Designing a minibinder for a DinB family protein

The target is a DinB family protein from a Chloroflexota bacterium.

Target sequence: MEVAEFIQHALERVTRSTTRVLTGLNDEELMWRPGPECNSIALILFHGARSEDSFIQERVLGQPQIWESEEWHKKLNMQPSDRGAGLTSEQIVAFHVVDTKTLMSYCEAVRARTMAYLKDKKSSDFDRIVKMARFGDMPVGAVFALVLVHTAEHIGDISYLRGMQRGLNK

Starting binder sequence: SLEELVKELIHEVAKELGEKDGFDRDELQSIADQVLAEAKKEGFKNIPELRAIVREVIKRYFRQFPA

Structure prediction before any mutation:
């Protein structure tokens, strides 16, 4: 199995898992938080998409993030610098997406661009070293490993938040 | 400017906390915006107090999403 094919299969699996755990949730459930210093599902989705956009579009491809180039911050009524991380309890409570469908469209657009990158890649293309700021210099293959791990952690959190609200069988 | 000083302090504190390569552009701006907001709300008398605000924001940043 080629490296690109392996990564594609892994991303398809996490995408299906994300869709499954979000199915049927309404806006209140997406914004719900179990306590004052807890993430909501929507906040986790937002941070995850912003991170993937940065890692792949900017760091791997050397292109502007689609957050900026497609003006998703305007569509979501957010600041260009908003990333959903480092928030106080008050900021987490105040976190609100204008339209959860628009948030989901951003997440889907980011993932689609990630998948488009992989489409014509050879295994050797993943050996190129990129600068990942605080994550250090690493090969492109390691950046995709970071994206996969980060996404899987978020799916786990989202699944648990769903279960807290709906129970395991709903 | 205060924003430029805050960004310099972010780099220094991040290095002290083991983040040798610094934050990316979006992370740096997000942390700086939060530091500026907290500094406006809490006030500060000197650079050590501003640095303490910076340190708390950076630690909170990593606690929320550790990856």
């Amino acid at each position: 199995m080629e490296v690109a094919e392996f990564i594609q299969h892994a991303l398809e699996r996490v995408t299906r898992s994300t869709t499954r755990v979000l199915t049927g949730l309404n806006d209140e459930e997406l914004m719900w938080r179990p306590g004052p210093e807890c993430n909501s599902i929507a906040l986790i989705l937002f941070h995850g998409a912003r991170s993937e956009d940065s890692f792949i579009q900017e760091r791997v491809l050397g292109q502007p993030q689609i957050w900026e180039s497609e003006e998703w911050h305007k569509k979501l009524n957010m600041q260009p610098s908003d990333r959903g991380a480092g928030l106080t309890s008050e900021q987490i409570v105040a976190f609100h997406v204008v339209d959860t469908k628009t948030l989901m469209s951003y997440c889907e657009a980011v993932r689609a661009r990630t998948m488009a990158y992989l489409k014509d890649k050879k295994s050797s293309d993943f050996d190129r070293i990129v600068k990942m700021a605080r994550f250090g210099d690493m090969p492109v293959g390691a950046v995709f490993a970071l994206v996969l791990v980060h996404t899987a952690e978020h799916i786990g959190d989202i699944s648990y938040l769903r279960g807290m609200q709906r129970g395991l069988n709903k | 400017s205060l924003e430029e000083l805050v960004k310099e302090l972010i780099h220094e504190v991040a290095k002290e906390l083991g983040e040798k390569d610094g934050f990316d552009r979006d992370e740096l701006q997000s942390i700086a915006d939060q530091v500026l907001a907290e500094a406006k709300k809490e006030g500060f008398k000197n650079i050590p107090e501003l640095r303490a605000i910076v340190r708390e924001v950076i630690k909170r940043y990593f606690r929320q999403f550790p990856a």

All structures here are computed models, and every effect on binding is a prediction drawn from them rather than a measurement.

What happens in the first round, when the binder's last residue changes from Ala67 to Gly? Predicted binding is essentially unchanged, and the starting design remains the baseline. Alanine rests against target His150, while glycine, which has no side chain, only grazes target Arg134 and Phe135. The terminal methyl group seems to contribute little.

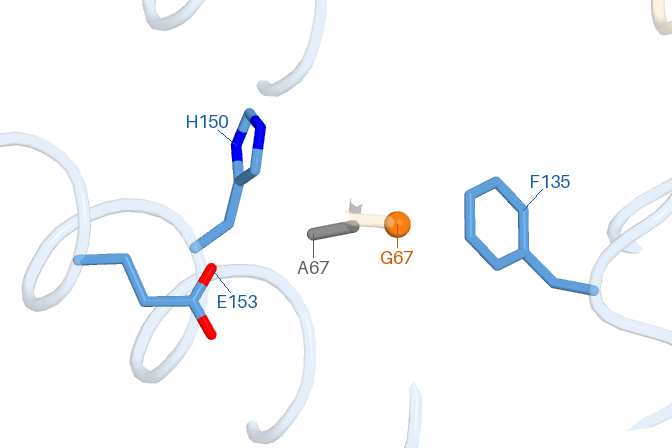
Ala67 to Gly near target Phe135, His150 and Glu153, with the old side chain in gray, the new one in orange and target residues in blue. Dashes in these pictures mark polar contacts in a single prediction; the discussion ignores those that don't recur across predictions.

How does Asp24 to Glu fare, in the loop before the binder's second helix? It gives a predicted gain and becomes the baseline. Aspartate hydrogen-bonds to target Ser54 and forms a salt bridge with Arg83. Glutamate, one carbon longer, instead pairs with target Arg59 and hydrogen-bonds to the backbone of Ala133. Meanwhile, binder Asp26 takes over the Ser54 and Arg83 contacts. The likely benefit is that the loop gains new partners while the old ones stay engaged.

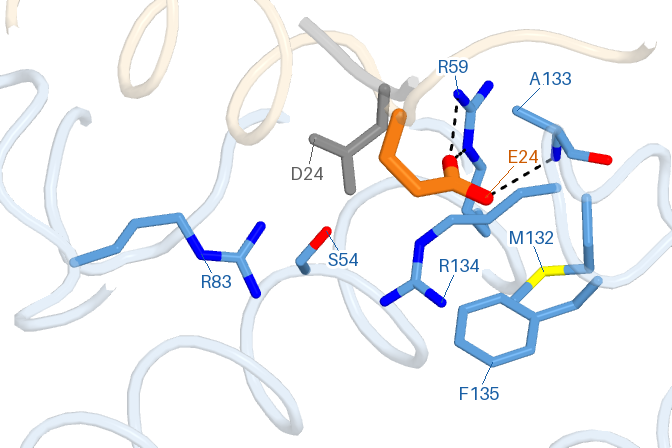
Asp24 to Glu, with target Ser54, Arg59, Arg83 and Ala133.

What does Phe62 to Leu do in the binder's third helix? The result is a predicted gain, and leucine is carried forward. The phenylalanine ring lies against target Arg134, whereas the smaller leucine hardly reaches it, and binder Glu19 regains a contact with that arginine. Less bulk may help the surrounding residues settle, although the contacts do not clearly explain the improvement.

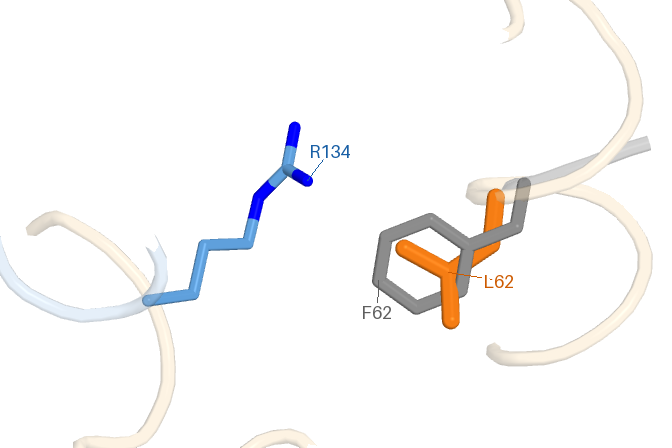
Phe62 to Leu beside target Arg134.

What follows from combining Glu19 to Leu and Asp21 to Asn in the binder's loop with Arg25 to Lys in its second helix? Together they bring a predicted loss, so the baseline stands. Leu19 still lies against target Arg134, and Asn21 adds a hydrogen bond to the Ala133 backbone. Lys25, however, does not keep arginine's salt bridges to target Glu58 and Glu68, and binder Glu24 and Asp26 also lose hydrogen bonds. Lysine is shorter and lacks arginine's broad charged tip, making it a plausible but unisolated cause.

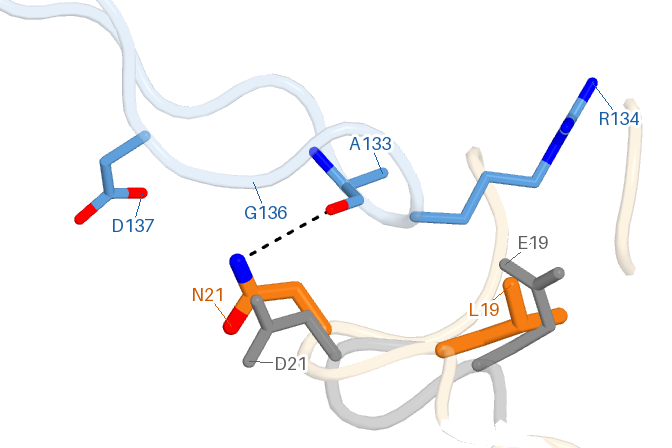
Asp21 to Asn and Glu19 to Leu, with target Ala133, Arg134, Gly136 and Asp137.

And if Asp21 to Asn and Arg25 to Lys come with Ile58 to Val, in the binder's third helix? This is also a predicted loss and is set aside. Asn21 sits against target Ala133 and Arg134, while binder position 58 has no stable target contact in either form. Lys25 again gives up the salt bridges, and the same neighboring hydrogen bonds disappear. The repetition suggests that Arg25 helps anchor this region, though Asn21 is also common to both rounds.

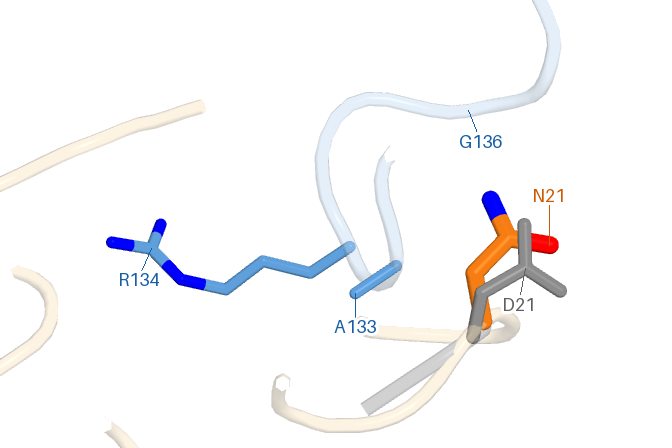
Asp21 to Asn near target Ala133, Arg134 and Gly136.

How does the binder respond to Glu24 to Lys, Glu38 to Leu and Tyr61 to Phe? The predicted loss is large, with no reliable bound arrangement, and none is kept. In the baseline, Glu24 pairs with target Arg59, Glu38 in the second helix brushes Gly86 and Thr88, and Tyr61 in the third hydrogen-bonds to Arg83. Lysine would bring a positive charge toward Arg59, and phenylalanine lacks tyrosine's hydroxyl. Either could hurt, but there are no trustworthy new contacts to check.

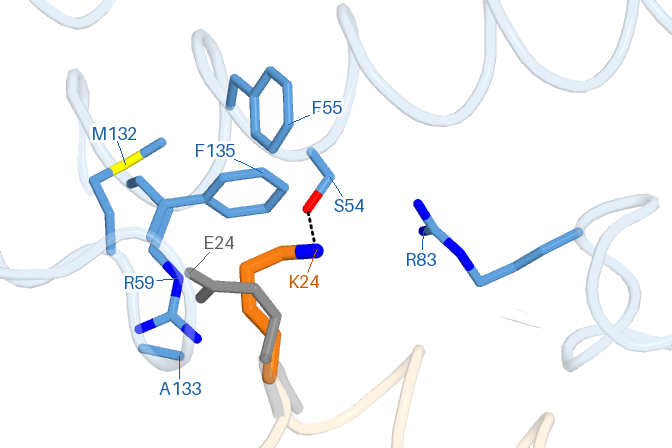
Glu24 to Lys, with target residues including Arg59, Arg83 and Ala133.

What about Asp33 to Leu in the second helix, with Arg60 to Tyr and Gln64 to Asp in the third? The model can no longer place the binder with confidence, a large predicted loss that leaves the baseline intact. Binder Asp33 normally hydrogen-bonds to target Ser81, Arg60 to the backbone of Gly86 and Leu87, and Gln64 to Asn39 and the backbone of Gly84 and Gly86. Leucine's side chain cannot hydrogen-bond, and aspartate's cannot donate to backbone carbonyls. Disturbing so much of this patch at once probably undoes the fit.

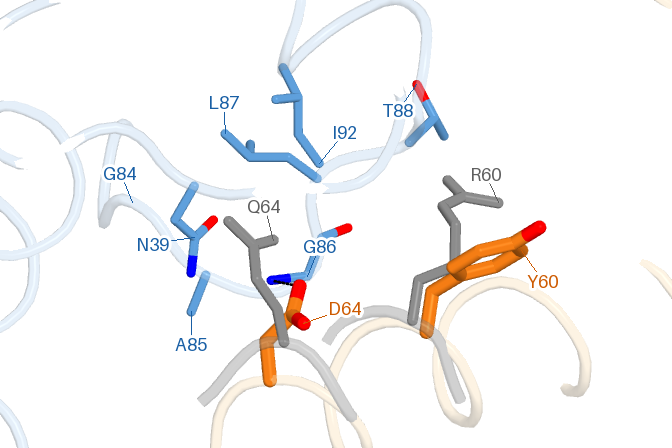
Gln64 to Asp and Arg60 to Tyr, with target Asn39, Ile92 and the stretch from Gly84 to Thr88.

Where do Phe23 to Tyr, Glu27 to Asp and Leu62 to Gln leave the design? They leave it with a predicted loss and are dropped. In the binder's loop, Tyr23 lies against target Arg134 as phenylalanine does, while Gln62 loses its light touch there. In the second helix, the shorter Asp27 switches its salt bridge from target Arg134 to Arg83, and binder Asp26 loses its bonds to Arg83 and Ser54. The neighboring acids may be competing for one arginine, a cost that new loop contacts with Arg134 apparently do not offset.

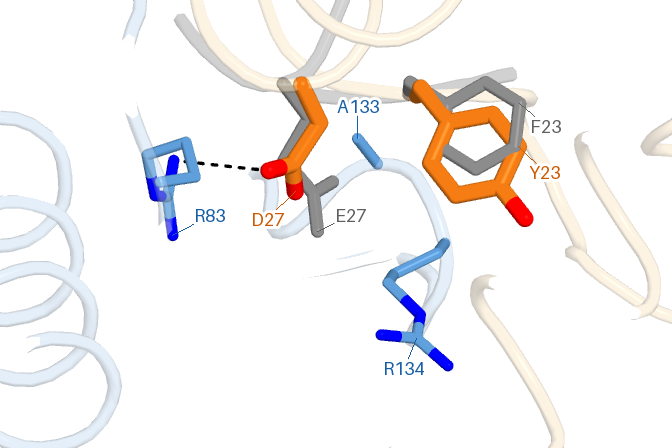
Glu27 to Asp and Phe23 to Tyr, with target Arg83, Ala133 and Arg134.

What is the effect of pairing Arg25 to Asn with Gln64 to Tyr? A large predicted loss results, and the baseline holds. Neutral, short Asn25 only skims target Glu58, with no salt bridge to it or to Glu68. Tyr64 still hydrogen-bonds to target Asn39 but gives up glutamine's bonds to the Gly84 and Gly86 backbone, and binder Phe65 shifts toward target Ser51 and Phe55. Separate parts of the interface change together, so the blame cannot be divided.

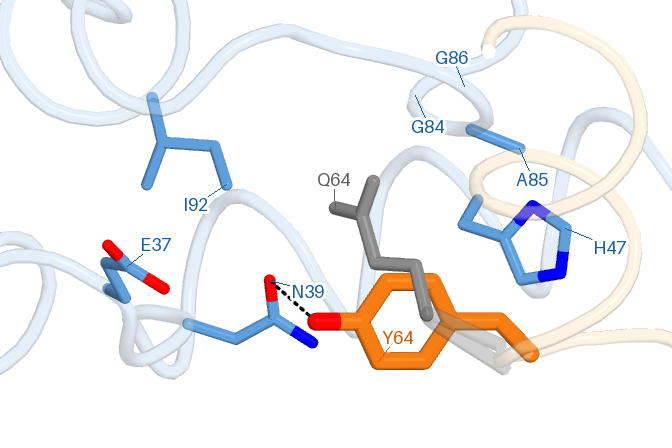
Gln64 to Tyr, with target Asn39, His47, Gly84, Ala85 and Gly86.

Does Glu38 to Asp, alone in the binder's second helix, make a difference? It does, giving a predicted loss, so glutamate stays. Glutamate lightly touches target Gly86 and Thr88, and aspartate only Thr88. Such a small contact change hardly explains the result, though aspartate's weaker tendency to form helices may contribute.

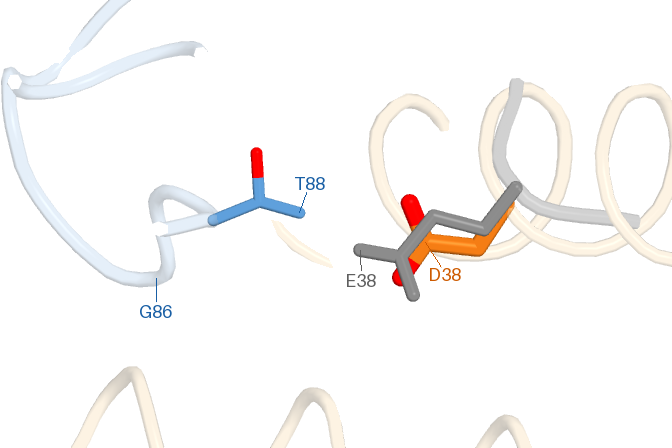
Glu38 to Asp beside target Gly86 and Thr88.

How do Glu24 to Ser in the loop and Val57 to Leu in the third helix compare with the baseline? They register a predicted loss and are not retained. Small, uncharged serine gives up the salt bridge to target Arg59 and the hydrogen bond to the Ala133 backbone. Leu57, like valine, makes only glancing contact around target Gly86, but binder Arg60 loses its hydrogen bond to that residue. Either disturbance could matter, and the first fits a preference for a long acid at position 24.

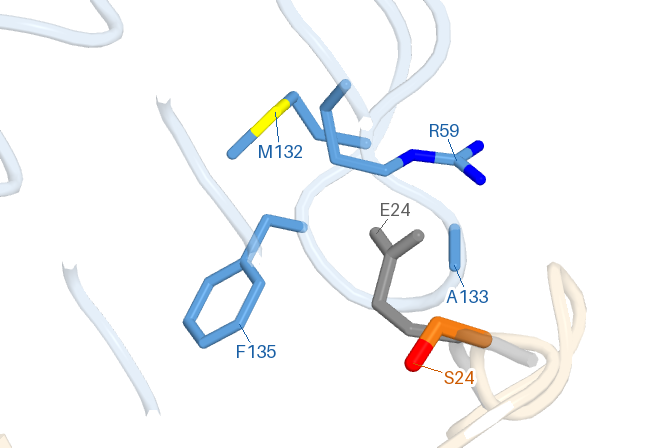
Glu24 to Ser, with target Arg59, Met132, Ala133 and Phe135.

What comes of Glu24 to Asp, together with Glu27 to Lys and Gln34 to Leu in the second helix? The set shows a predicted loss and is discarded. Asp24 falls short of a salt bridge with target Arg59. Lys27 replaces the salt bridge to target Arg134 with a positive charge close to both Arg83 and Arg134. Leu34 exchanges a hydrogen bond to target Gln91 for packing against Gly86 and Leu87. Repulsion probably contributes, and the earlier single substitution already favors glutamate over aspartate at position 24.

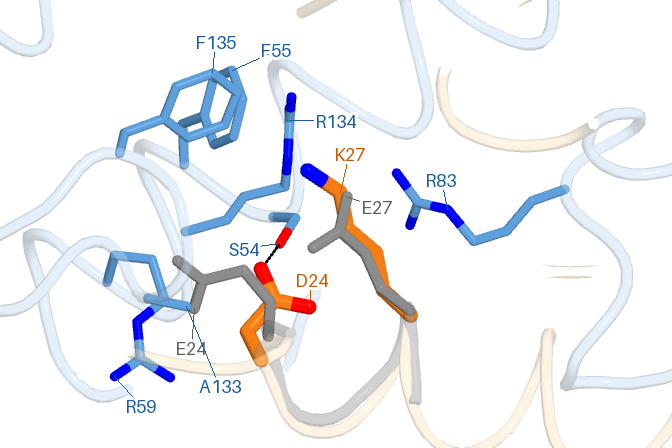
Glu24 to Asp and Glu27 to Lys, with target residues including Arg59, Arg83 and Arg134.

What happens with Glu19 to Ile in the loop and Leu28 to Phe in the second helix? The pair earns a predicted gain and forms the new baseline. Ile19 lies against target Arg134 as glutamate does, and arginine's hydrocarbon stem can suit a nonpolar partner. Binder position 28 makes no lasting target contact before or after. Elsewhere, binder Leu62 settles against Arg134, and Asp26 no longer sits close to the like charge of target Glu58. Subtle repacking may be responsible, but neither substitution can be credited alone.

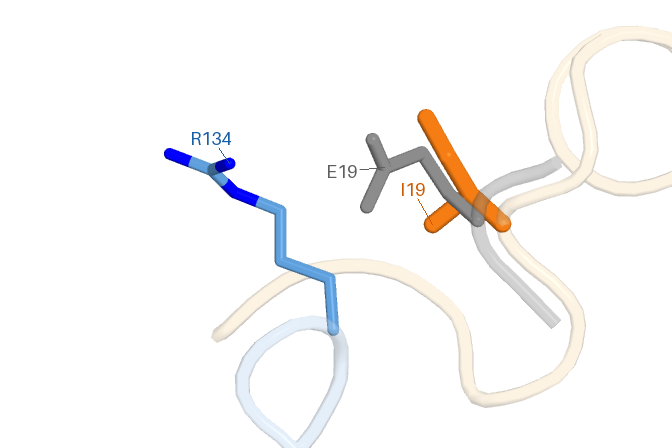
Glu19 to Ile beside target Arg134.

How much does His11 to Glu, in the binder's first helix, change things? Predicted binding stays about level, and the baseline keeps histidine. Neither residue has a stable contact with the target. Binder Ala67 picks up target His150 and Gln64 loses a backbone hydrogen bond to target Asn39, with no apparent net effect.

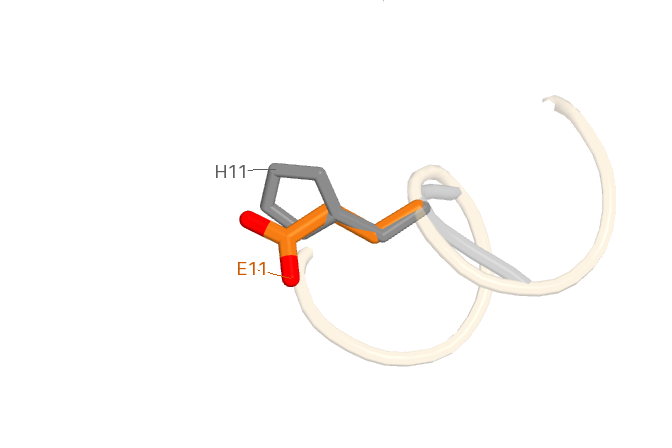
His11 to Glu, with no target residue close enough to be drawn.

What does Phe65 to Leu do in the binder's tail? It produces a predicted loss, so phenylalanine remains. The ring lies among target Asn39, Leu43, Ile44, His47, Ala85 and His154, whereas leucine keeps only His47 and Ala85. Binder Gln64 also loses its hydrogen bonds to Asn39. Since this substitution comes alone, it is good evidence that the site prefers a broad aromatic surface to a smaller hydrophobic one.

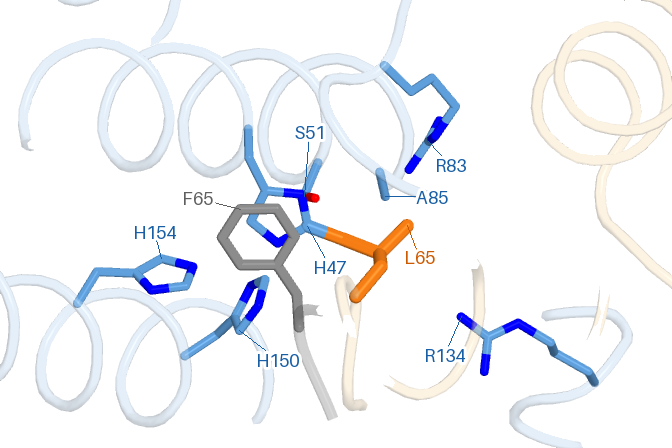
Phe65 to Leu, with target His47, Ser51, Ala85, His150 and His154.

How does Asp21 to Asn fare alongside Arg51 to Lys and Gln64 to Trp, both in the third helix? The combination yields a predicted gain, and all three enter the baseline. Asn21 keeps the contact with target Ala133, and binder position 51 stays clear of the target. Trp64 trades glutamine's hydrogen bonds for broad packing against target Leu43, Ile92 and the stretch from Gly84 to Leu87. Binder Phe65 now reaches target Phe55 and Arg83, and its backbone hydrogen-bonds to Arg134. Tryptophan's wide ring is the likeliest contributor, though it is not isolated, and the earlier tyrosine round cautions against assuming any aromatic will do.

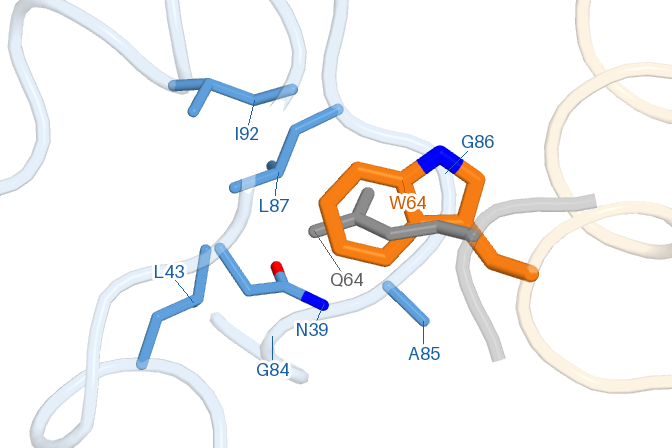
Gln64 to Trp, with target Asn39, Leu43, Ile92 and the stretch from Gly84 to Leu87.

What is the result of Tyr61 to Arg in the same helix? Tyrosine stays, because the substitution brings a predicted loss. Its ring rests on target Ala85 and Gly86, while arginine abandons that packing and puts a positive charge near target Arg83. Binder Phe65 also loses contact with Arg83. Lost packing and repulsion together offer a reasonable explanation.

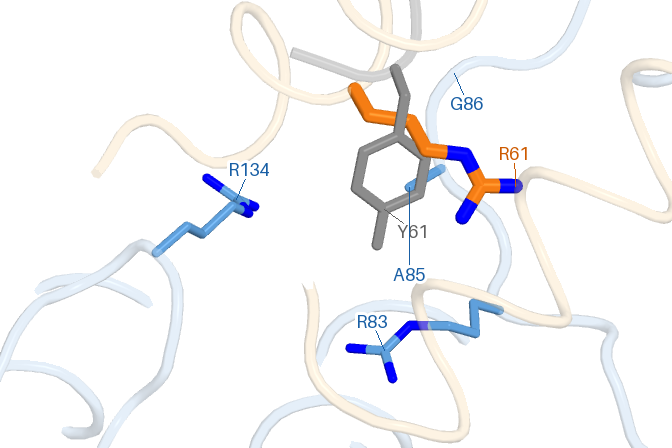
Tyr61 to Arg, with target Arg83, Ala85, Gly86 and Arg134.

And what of Glu24 to Asp, Asp33 to Glu and Trp64 to Gln? These give a predicted loss, leaving the baseline as it is. Asp24 manages a salt bridge to target Arg59 here but loses Ala133 and Phe135. Glu33 preserves the hydrogen bond to target Ser81. Gln64 hydrogen-bonds to the backbone of target Gly86 and Leu87 but lacks tryptophan's packing against Leu43 and Ile92. The outcome fits a preference for longer reach at position 24 and more surface at 64, without separating them.

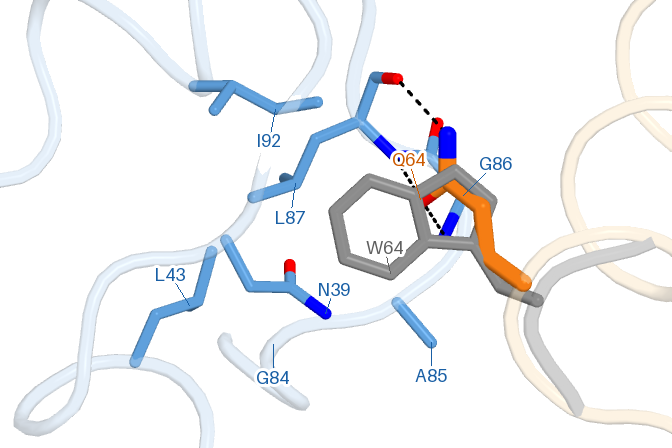
Trp64 to Gln, with target Leu43, Ala85, Gly86, Leu87 and Ile92.

What follows from Asn21 to Leu, Glu24 to Tyr and Arg60 to Gly? No dependable complex emerges, a large predicted loss, and the substitutions are dropped. In the baseline, binder Asn21 touches target Ala133, Glu24 pairs with Arg59, and Arg60 hydrogen-bonds to the Gly86 backbone while lying against Thr88. Tyrosine cannot supply the negative charge, and glycine removes a side chain and may loosen the third helix. These are inferences from the old contacts alone.

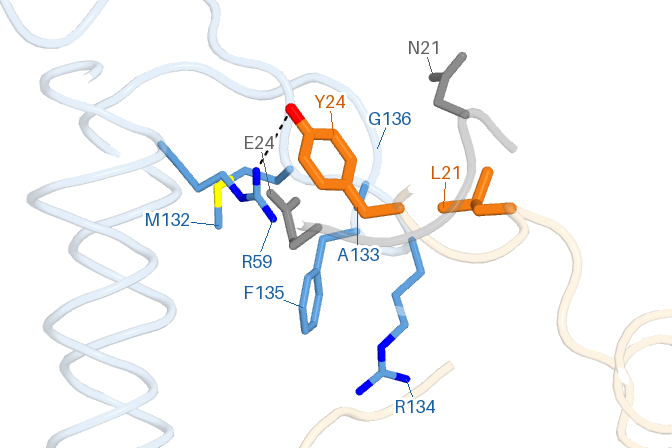
Glu24 to Tyr and Asn21 to Leu, with target Arg59 and the stretch from Met132 to Gly136.

The best design overall is the baseline reached in the sixteenth round, with a large predicted gain over the start and a confidently modeled interface. It carries Glu19 to Ile, Asp21 to Asn, Asp24 to Glu, Leu28 to Phe, Arg51 to Lys, Phe62 to Leu and Gln64 to Trp.

Final binder sequence: SLEELVKELIHEVAKELGIKNGFERDEFQSIADQVLAEAKKEGFKNIPELKAIVREVIKRYLRWFPA

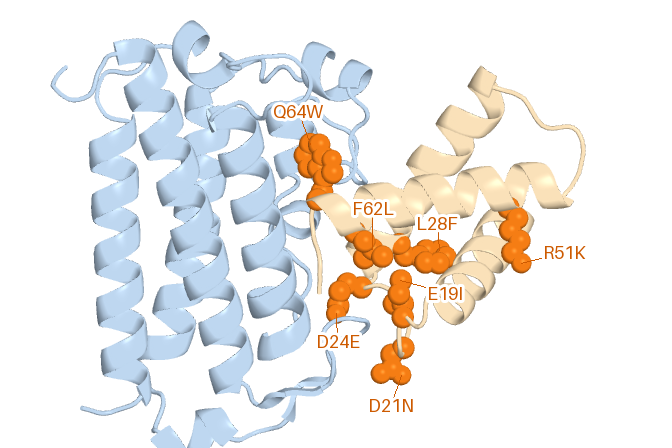
The whole final complex, with the target in pale blue, the binder in pale orange and the side chains that differ from the start as orange spheres.

For this target, the predictions favor a precisely spaced set of charges around the start of the binder's second helix. Glu24 reaches target Arg59 and the Ala133 backbone, Arg25 pairs with Glu58 and Glu68, Asp26 with Arg50 and Arg83, and Glu27 with Arg134. Binder Ile19, Phe23 and Leu62 add nonpolar packing around that last arginine.

Toward the binder's C-terminus, the predictions favor large rings: Tyr61 on target Ala85 and Gly86, Trp64 against Leu43 and Ile92, and Phe65 among His47, Phe55 and His150. Binder Arg60 and Asp33 support these with hydrogen bonds to the target's Gly86 backbone and Ser81.

The models disfavor shortening the acids at binder positions 24 and 38, shrinking Phe65 to leucine, and putting a positive charge at 61. Replacing Arg25 or Arg60, shortening Glu27, or placing lysine at 24 or 27 also accompanies predicted losses, although that evidence comes only from combined substitutions.